# Nanobody substitutions against a thiamine biosynthesis sulfur transfer protein

The starting design is a nanobody that rests mainly on its CDR2 loop, with help from CDR3 and the framework. Its target is a Verrucomicrobiota sulfur transfer protein involved in thiamine biosynthesis, possibly a single domain of it. All structures and binding effects here are model predictions, not experimental findings.

Target: MPDECRIHVNGKEATVPAGTSVSDLLVSLGYPAKIVLVELNKEVLPRREWSVRRLQPEDRVEVLRVVAGG

Starting nanobody: QVQLQESGGGLVQAGGSLKLSCTASGLTLSTYNMGWFRQIARKKREFVASISSRVGIKNYLDSVKGRFIISRDDAKNTLYLQMNSLKPEDTAVYYCAAGNIAYDPDDPSIYAYWGQGTQVTVSS

Here is the predicted structure of the unmutated complex.
């Protein structure tokens, strides 16, 4: 089992520690969780799954900012 | 009051290895986006590698992937760059840098704190 795995975030390669969750990724990179949507491998990942979904080798993560109106 | 201090540079033959260190005072490394940049005289600083805050997401310049390894030791508040299979093209002054959270870790403008640099010279 490798200690790290390669993923892609918004089209750019990144290396994450094994066991990193999607929620860990967002915090580490500074994405404001309240105003983003996450697509994982071309499917929307529901927010309730962010803390339990572990990144796998070659996962493709797209983080999309959505600004909520007043 | 934040200081970053690089060490470990020197002269090495092609194919050799060096390990650079960057010790920090006035900040906790694991809460910053940390990076290594290098500069040849009269050229722009070139991104080499970065490690993000907390979990430590790593990014590398394509030409150093597989040869260079960024890491940090949180207990020693020290950032490292292990450089293997060195080539003459790796000759440069290497800088460590610290910045707040950023989406583009290869952009030097997002880094607020910089070390003074350490010279790495790779002879053929």
């Amino acid at each position: 089992m490798p200690d790290e795995c390669r993923i892609h975030v918004n089209g750019k390669e990144a290396t994450v520690p094994a066991g990193t969750s999607v929620s860990d990724l967002l915090v580490s990179l500074g994405y404001p969780a309240k105003i983003v949507l996450v697509e994982l491998n071309k499917e929307v990942l529901p927010r309730r799954e962010w803390s339990v979904r572990r990144l796998q080798p070659e996962d493709r993560v797209e983080v999309l900012r959505v600004v909520a109106g007043g | 009051q934040v200081q970053l201090q690089e060490s470990g540079g020197g002269l090495v033959q092609a194919g050799g290895s060096l390990k650079l260190s960057c010790t920090a005072s006035g900040l906790t490394l694991s809460t910053y986006n940390m990076g290594w940049f290098r500069q040849i005289a009269r050229k722009k600083r070139e991104f080499v590698a970065s490690i993000s805050s907390r979990v430590g997401i790593k990014n590398y310049l394509d030409s150093v992937k597989g040869r260079f390894i960024i890491s940090r030791d949180d207990a020693k508040n020290t950032l490292y760059l292990q450089m293997n299979s060195l080539k003459p093209e790796d000759t440069a002054v290497y800088y460590c840098a610290a910045g707040n959270i950023a989406y583009d870790p290869d952009d030097p403008s997002i880094y607020a704190y910089w070390g003074q640099g350490t010279q790495v010279t790779v002879s053929s």

Numbering runs sequentially along each chain and follows no antibody scheme. The binder's Ser52 and Ser53 hydrogen-bond to Ser28 in a target helix, and its Ile57 lies against hydrophobic residues nearby. Binder Lys58 and framework Lys65 form salt bridges with the target's Glu4 and Glu13, while CDR3's Tyr103 covers the target loop at Gly30 and Tyr31.

Each round alters the best binder so far, called the template, and is judged against it.

## CDR2 along the target's strands and helix

Problem: Binder Ile57 packs against the target's Val16, Leu25 and Leu29. Is Ile57Arg predicted to strengthen or weaken binding?

Solution: It is predicted to weaken it, and no reliable binding pose emerges. A long, charged side chain probably suits this hydrophobic patch poorly.

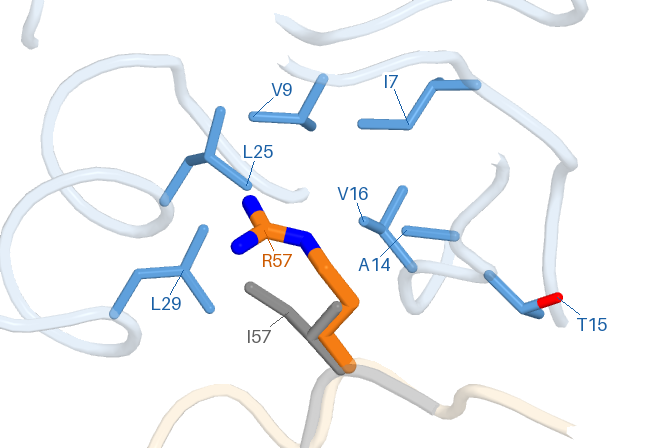
Ile57Arg laid onto the template's pose near Val16, Leu25 and Leu29, with the old side chain gray, the new one orange and target residues blue. Here and below, any dashes link polar atoms that lie close in one sampled model; the discussion ignores those that don't recur across predictions.

Problem: Binder Lys58 makes a salt bridge with the target's Glu4 and a backbone hydrogen bond with Thr15. What is the verdict on Lys58Tyr?

Solution: Detrimental, by prediction, with the binder's position left uncertain. Tyrosine has no positive charge to offer Glu4, which likely explains the decline.

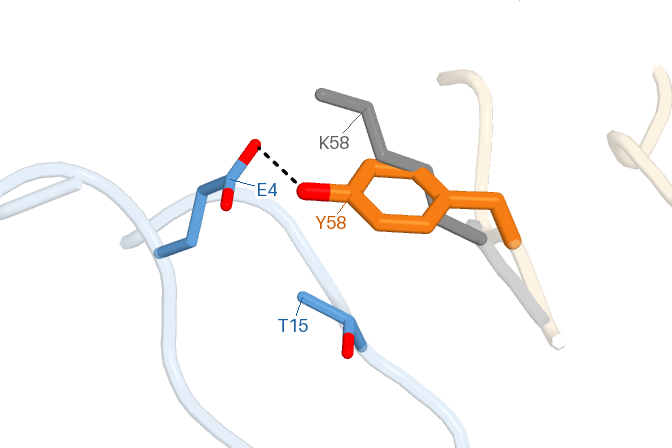
Lys58Tyr with target Glu4 and Thr15.

Problem: Binder Val55 only grazes the target's Pro17, Asp24 and Ser28. Would Val55Gly be worth keeping?

Solution: No, predicted binding declines, and the variant cannot be placed with confidence. Such light contacts hardly explain this, though glycine may loosen the loop.

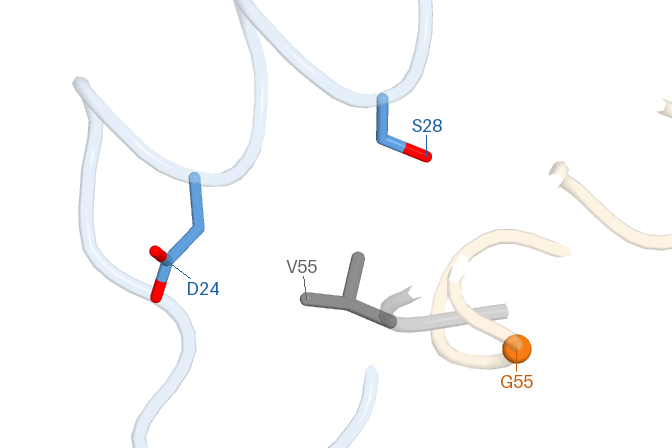
Val55Gly laid onto the template's pose near target Asp24 and Ser28.

## CDR3 at the end of the helix

Problem: Binder Tyr103 hydrogen-bonds to the backbone of target Gly30 and packs against Gly30, Tyr31 and Arg65. Should Tyr103Ile strengthen or weaken binding?

Solution: It is predicted to weaken it, leaving no dependable pose. Isoleucine branches close to the backbone and may sit awkwardly in this loop.

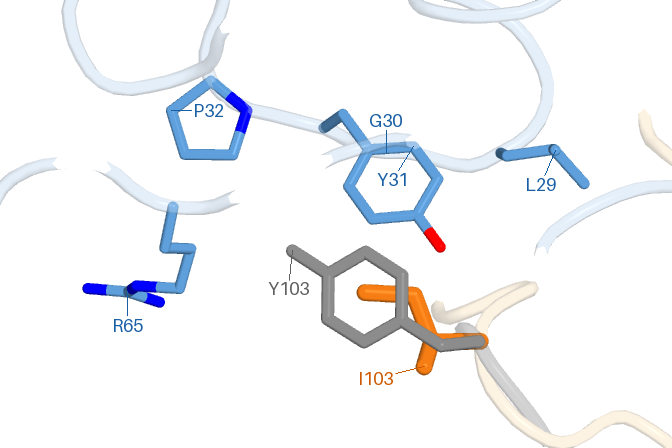
Tyr103Ile with target Gly30, Tyr31 and Arg65.

Problem: Binder Ile101 just brushes the target's Leu29. What is the verdict on Ile101Pro?

Solution: Neutral in the prediction, so the template stays. Proline skims the target from Val27 to Gly30, and neither side chain seems to contribute much.

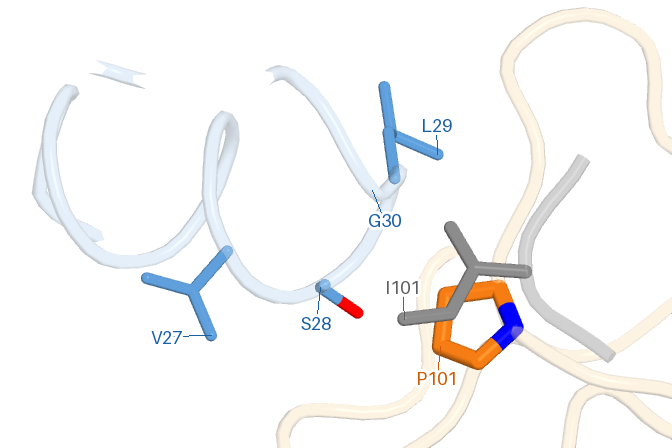
Ile101Pro beside target Val27 through Gly30.

## CDR2 and CDR3 across the site

Problem: Binder Lys58 pairs with the target's Glu4 and Thr15, and Ile101 lightly touches Leu29. Would Lys58Ile with Ile101Leu be worth keeping?

Solution: No, modelled binding falls, and no convincing complex forms. Losing the lysine's charge is a plausible cause, as with tyrosine, but the two substitutions cannot be separated.

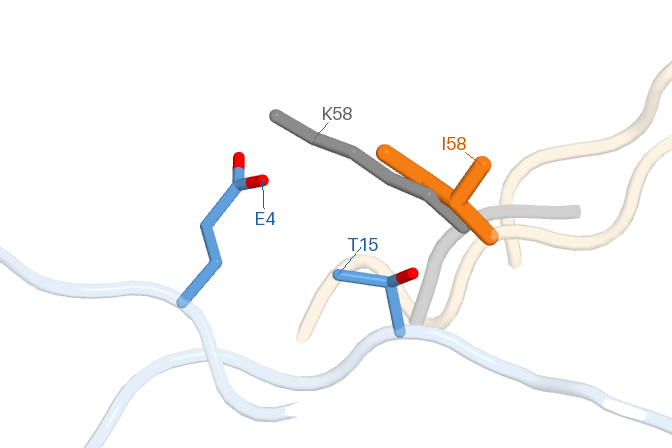
Lys58Ile with target Glu4 and Thr15.

Problem: Binder Asn59 scarcely reaches the target's Glu13 and Ala14. Is Asn59Gln expected to strengthen or weaken binding?

Solution: It is predicted to strengthen it, and this variant becomes the template. Gln59 packs against Ala14, probably because its extra methylene spans the gap to the target strand.

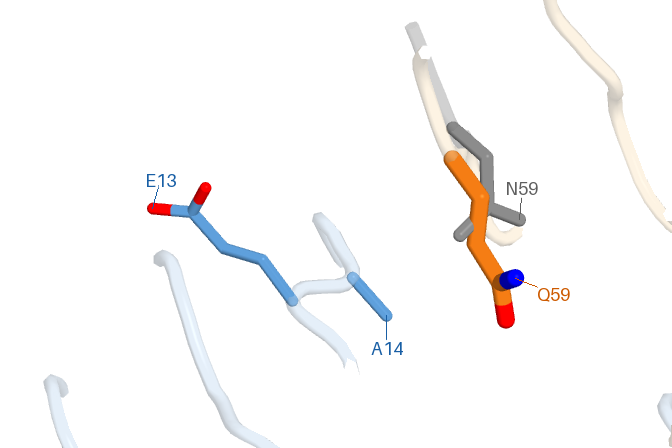
Asn59Gln with target Glu13 and Ala14.

Problem: Binder Ser53 hydrogen-bonds through its backbone to the target's Ser28, while Ile101 grazes Leu29. What is the verdict on Ser53Asn with Ile101Asp?

Solution: Detrimental in the model, which finds no trustworthy pose. Asparagine may crowd the helix, or aspartate may be unwelcome beside hydrophobic Leu29.

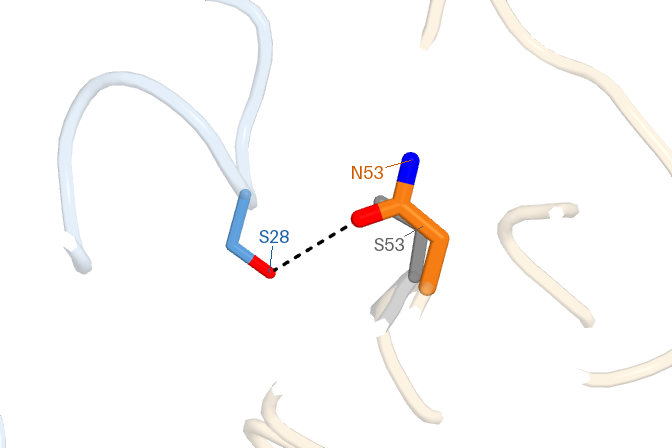
Ser53Asn with target Ser28.

Problem: In the present template, binder Tyr103 packs against the target's Gly30 and Tyr31 and hydrogen-bonds to Arg65 and the Leu29 backbone. Would Tyr103Gly be worth keeping?

Solution: Yes, predicted binding improves, and Gly103 joins Gln59 in the template. Glycine makes only faint contact with Leu29 and Tyr31, but its neighbors shift. Binder Ala102 gives up its packing and backbone bond with Leu29 to rest on Gly30 and Tyr31, and binder Ser53 gains a backbone-to-backbone bond with Ser28. Glycine's small size and flexibility may allow a resettling that isoleucine does not.

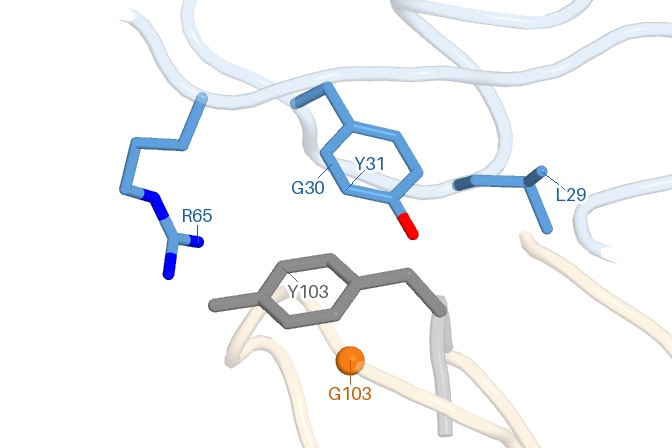
Tyr103Gly with target Leu29, Gly30, Tyr31 and Arg65.

## CDR2 around target Ser28 and Ala14

Problem: Binder Ser52 packs against the target's Ser28 and hydrogen-bonds to it. Is Ser52Asp predicted to strengthen or weaken binding?

Solution: It is predicted to weaken it greatly. Asp52 still bonds to Ser28, and binder Val55 gains packing on target Pro17, but binder Ser53 loses all its hydrogen bonds to Ser28. The larger, charged side chain seems to displace its neighbor from the helix.

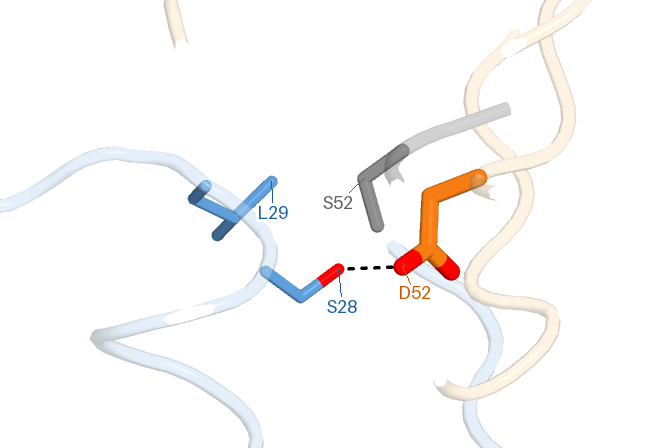
Ser52Asp with target Ser28 and Leu29.

Problem: Binder Ser53 hydrogen-bonds to the target's Ser28 through both backbone and side chain. What is the verdict on Ser53Leu?

Solution: Strongly detrimental, as computed, with no settled pose. Leucine lacks the hydroxyl, and its bulk may keep the two backbones apart.

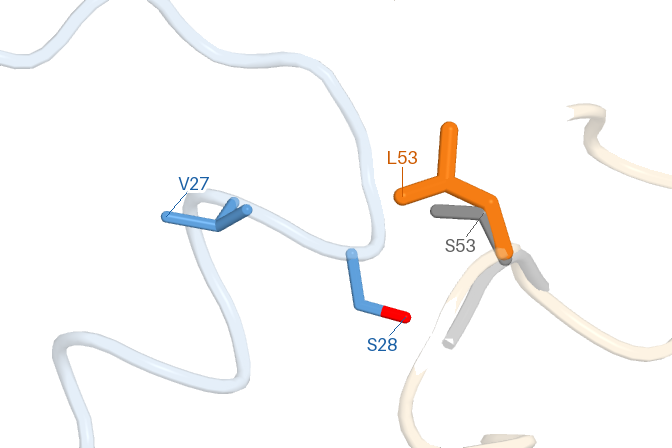
Ser53Leu with target Val27 and Ser28.

Problem: Binder Ser52 sits against the target's Ser28, sharing a hydrogen bond. Would Ser52Asn be worth keeping?

Solution: No, predicted binding drops sharply, and the pose becomes unreliable. Asparagine is uncharged but similar in size to aspartate, which points to crowding as their shared fault.

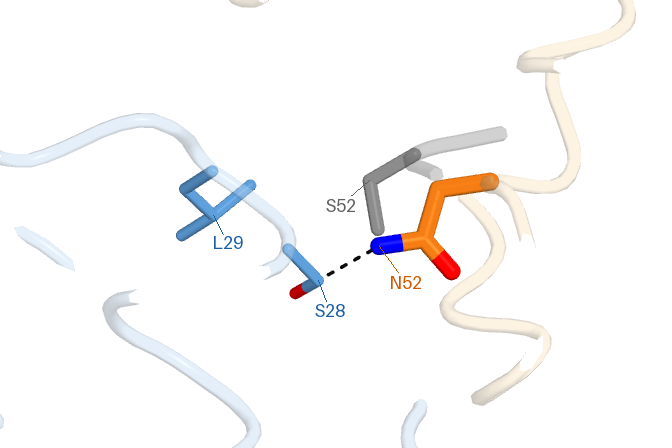
Ser52Asn with target Ser28 and Leu29.

Problem: The hydroxyl of binder Ser53 bonds to the backbone of target Ser28. Should Ser53Tyr strengthen or weaken binding?

Solution: It is predicted to weaken it severely, and the model cannot place the binder firmly. Tyrosine's hydroxyl, at the far end of a ring, is probably too distant to stand in for serine's.

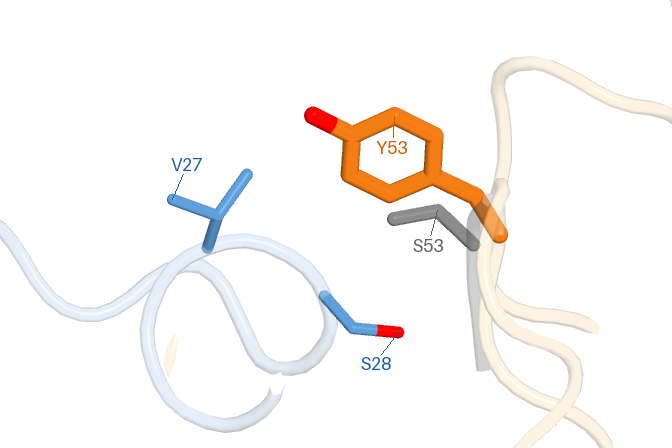
Ser53Tyr with target Val27 and Ser28.

Problem: Binder Gln59 rests on the target's Ala14. What is the verdict on Gln59Asn, which restores the original residue?

Solution: Highly detrimental, by prediction, with no credible pose. This supports the idea that glutamine's reach matters, and it evidently still does with Gly103 in place.

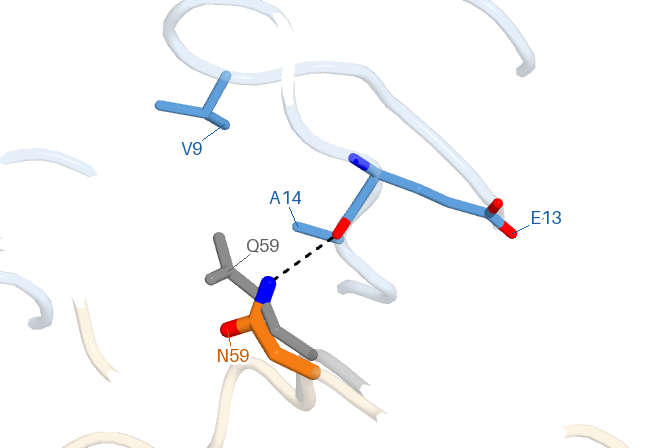
Gln59Asn with target Glu13 and Ala14.

Problem: Binder Ser53 holds its backbone close to the target's Ser28 through hydrogen bonds. Would Ser53Ile be worth keeping?

Solution: No, modelled binding declines steeply, and the binder's placement is doubtful. Like leucine, isoleucine likely brings hydrophobic bulk to a tight, polar spot.

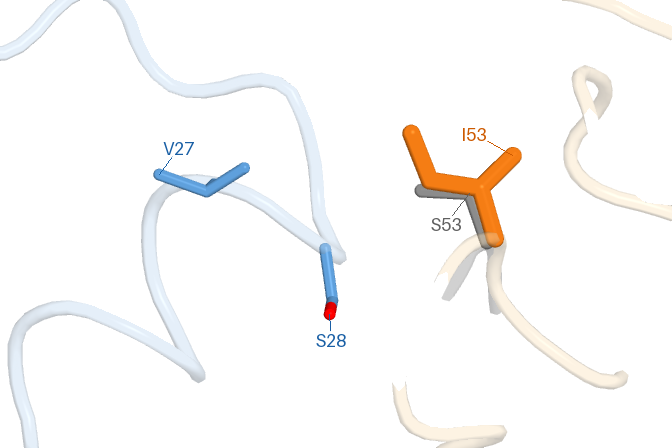
Ser53Ile with target Val27 and Ser28.

Problem: Binder Ser52 bonds to the target's Ser28, and Ile57 packs against Val16, Leu25 and Leu29. Is Ser52Gly with Ile57Val predicted to strengthen or weaken binding?

Solution: It is predicted to strengthen it greatly, and both enter the template. Gly52 hardly meets Ser28, while Val57 keeps the hydrophobic contacts and adds packing and a backbone hydrogen bond with Ser28. The binder's Ser53 hydroxyl switches from the backbone of target Ser28 to that of Val27. Binder Val55 now packs on target Asp24, and binder Asp106 on target Lys12. Smaller side chains may let CDR2 sit closer, though neither substitution can be credited alone.

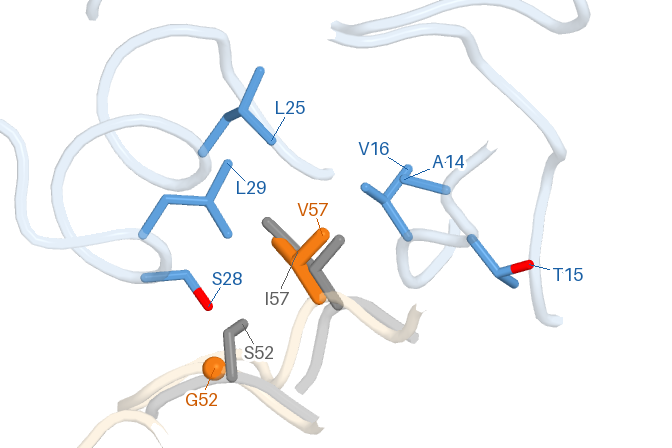
Ser52Gly and Ile57Val with target Val16, Leu25, Ser28 and Leu29.

Problem: Binder Ser53 now bonds to the target's Val27 and Ser28, and Gly56 skims Thr15, Pro17 and Ser28. What is the verdict on Ser53Arg with Gly56Leu?

Solution: Strongly detrimental in the prediction. Arg53 retains only a backbone bond to Ser28, and Leu56 just brushes Thr15 and Pro17. Binder Asn33 gains a bond to the backbone of target Ser28, but binder Val57 loses its hold on that residue. The added bulk at either position may lift the loop away.

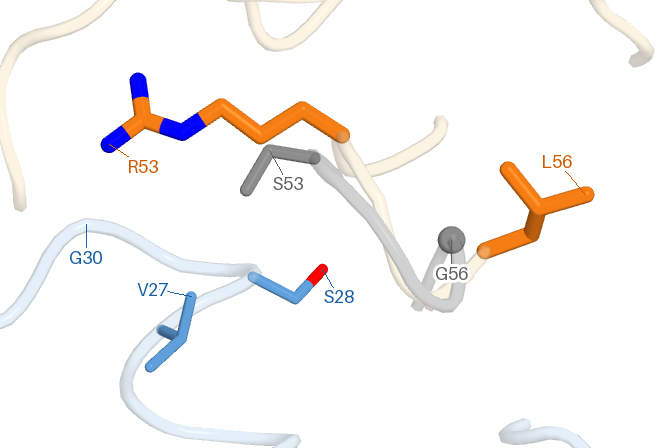
Ser53Arg and Gly56Leu with target Val27, Ser28 and Gly30.

## What the target wants from a binder

The best design carries Ser52Gly, Ile57Val, Asn59Gln and Tyr103Gly. It is predicted to bind far better than the starting design, with a confidently modelled interface.

Final nanobody: QVQLQESGGGLVQAGGSLKLSCTASGLTLSTYNMGWFRQIARKKREFVASIGSRVGVKQYLDSVKGRFIISRDDAKNTLYLQMNSLKPEDTAVYYCAAGNIAGDPDDPSIYAYWGQGTQVTVSS

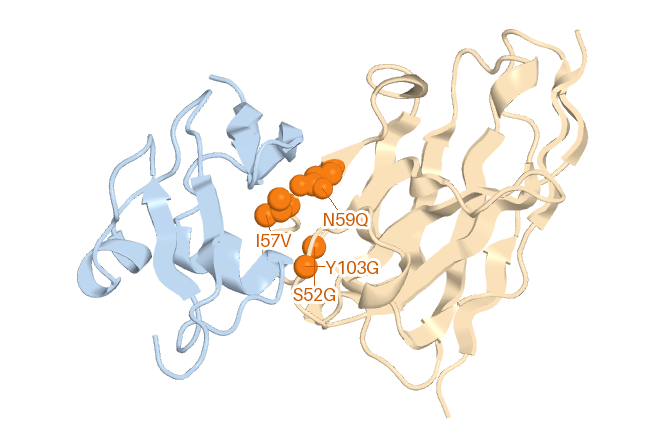
The final complex, with the target pale blue, the binder pale orange and side chains that differ from the start as orange spheres.

The predictions favor a compact CDR2 lying close to the target's Val27 and Ser28. On the binder, that means serine at 53 for hydrogen bonding and glycine at 52 paired with valine at 57, which covers the target's Val16, Leu25 and Leu29. Binder Arg54 packs against target Val27, and binder Val55 against Pro17 and Asp24.

Along the target's strands, they favor glutamine at binder position 59 to reach Ala14, and complementary charges. The binder's Lys58 and Lys65 meet Glu4 and Glu13, and its Asp104 and Asp106 meet Lys12, though of these four only Lys58 is tested by substitution. In CDR3, glycine is preferred at 103, with Ala102 resting on the target's Tyr31.

The predictions argue against anything larger than serine at binder positions 52 and 53, glycine at 55, arginine at 57, loss of the positive charge at 58, a shorter side chain at 59 and isoleucine at 103.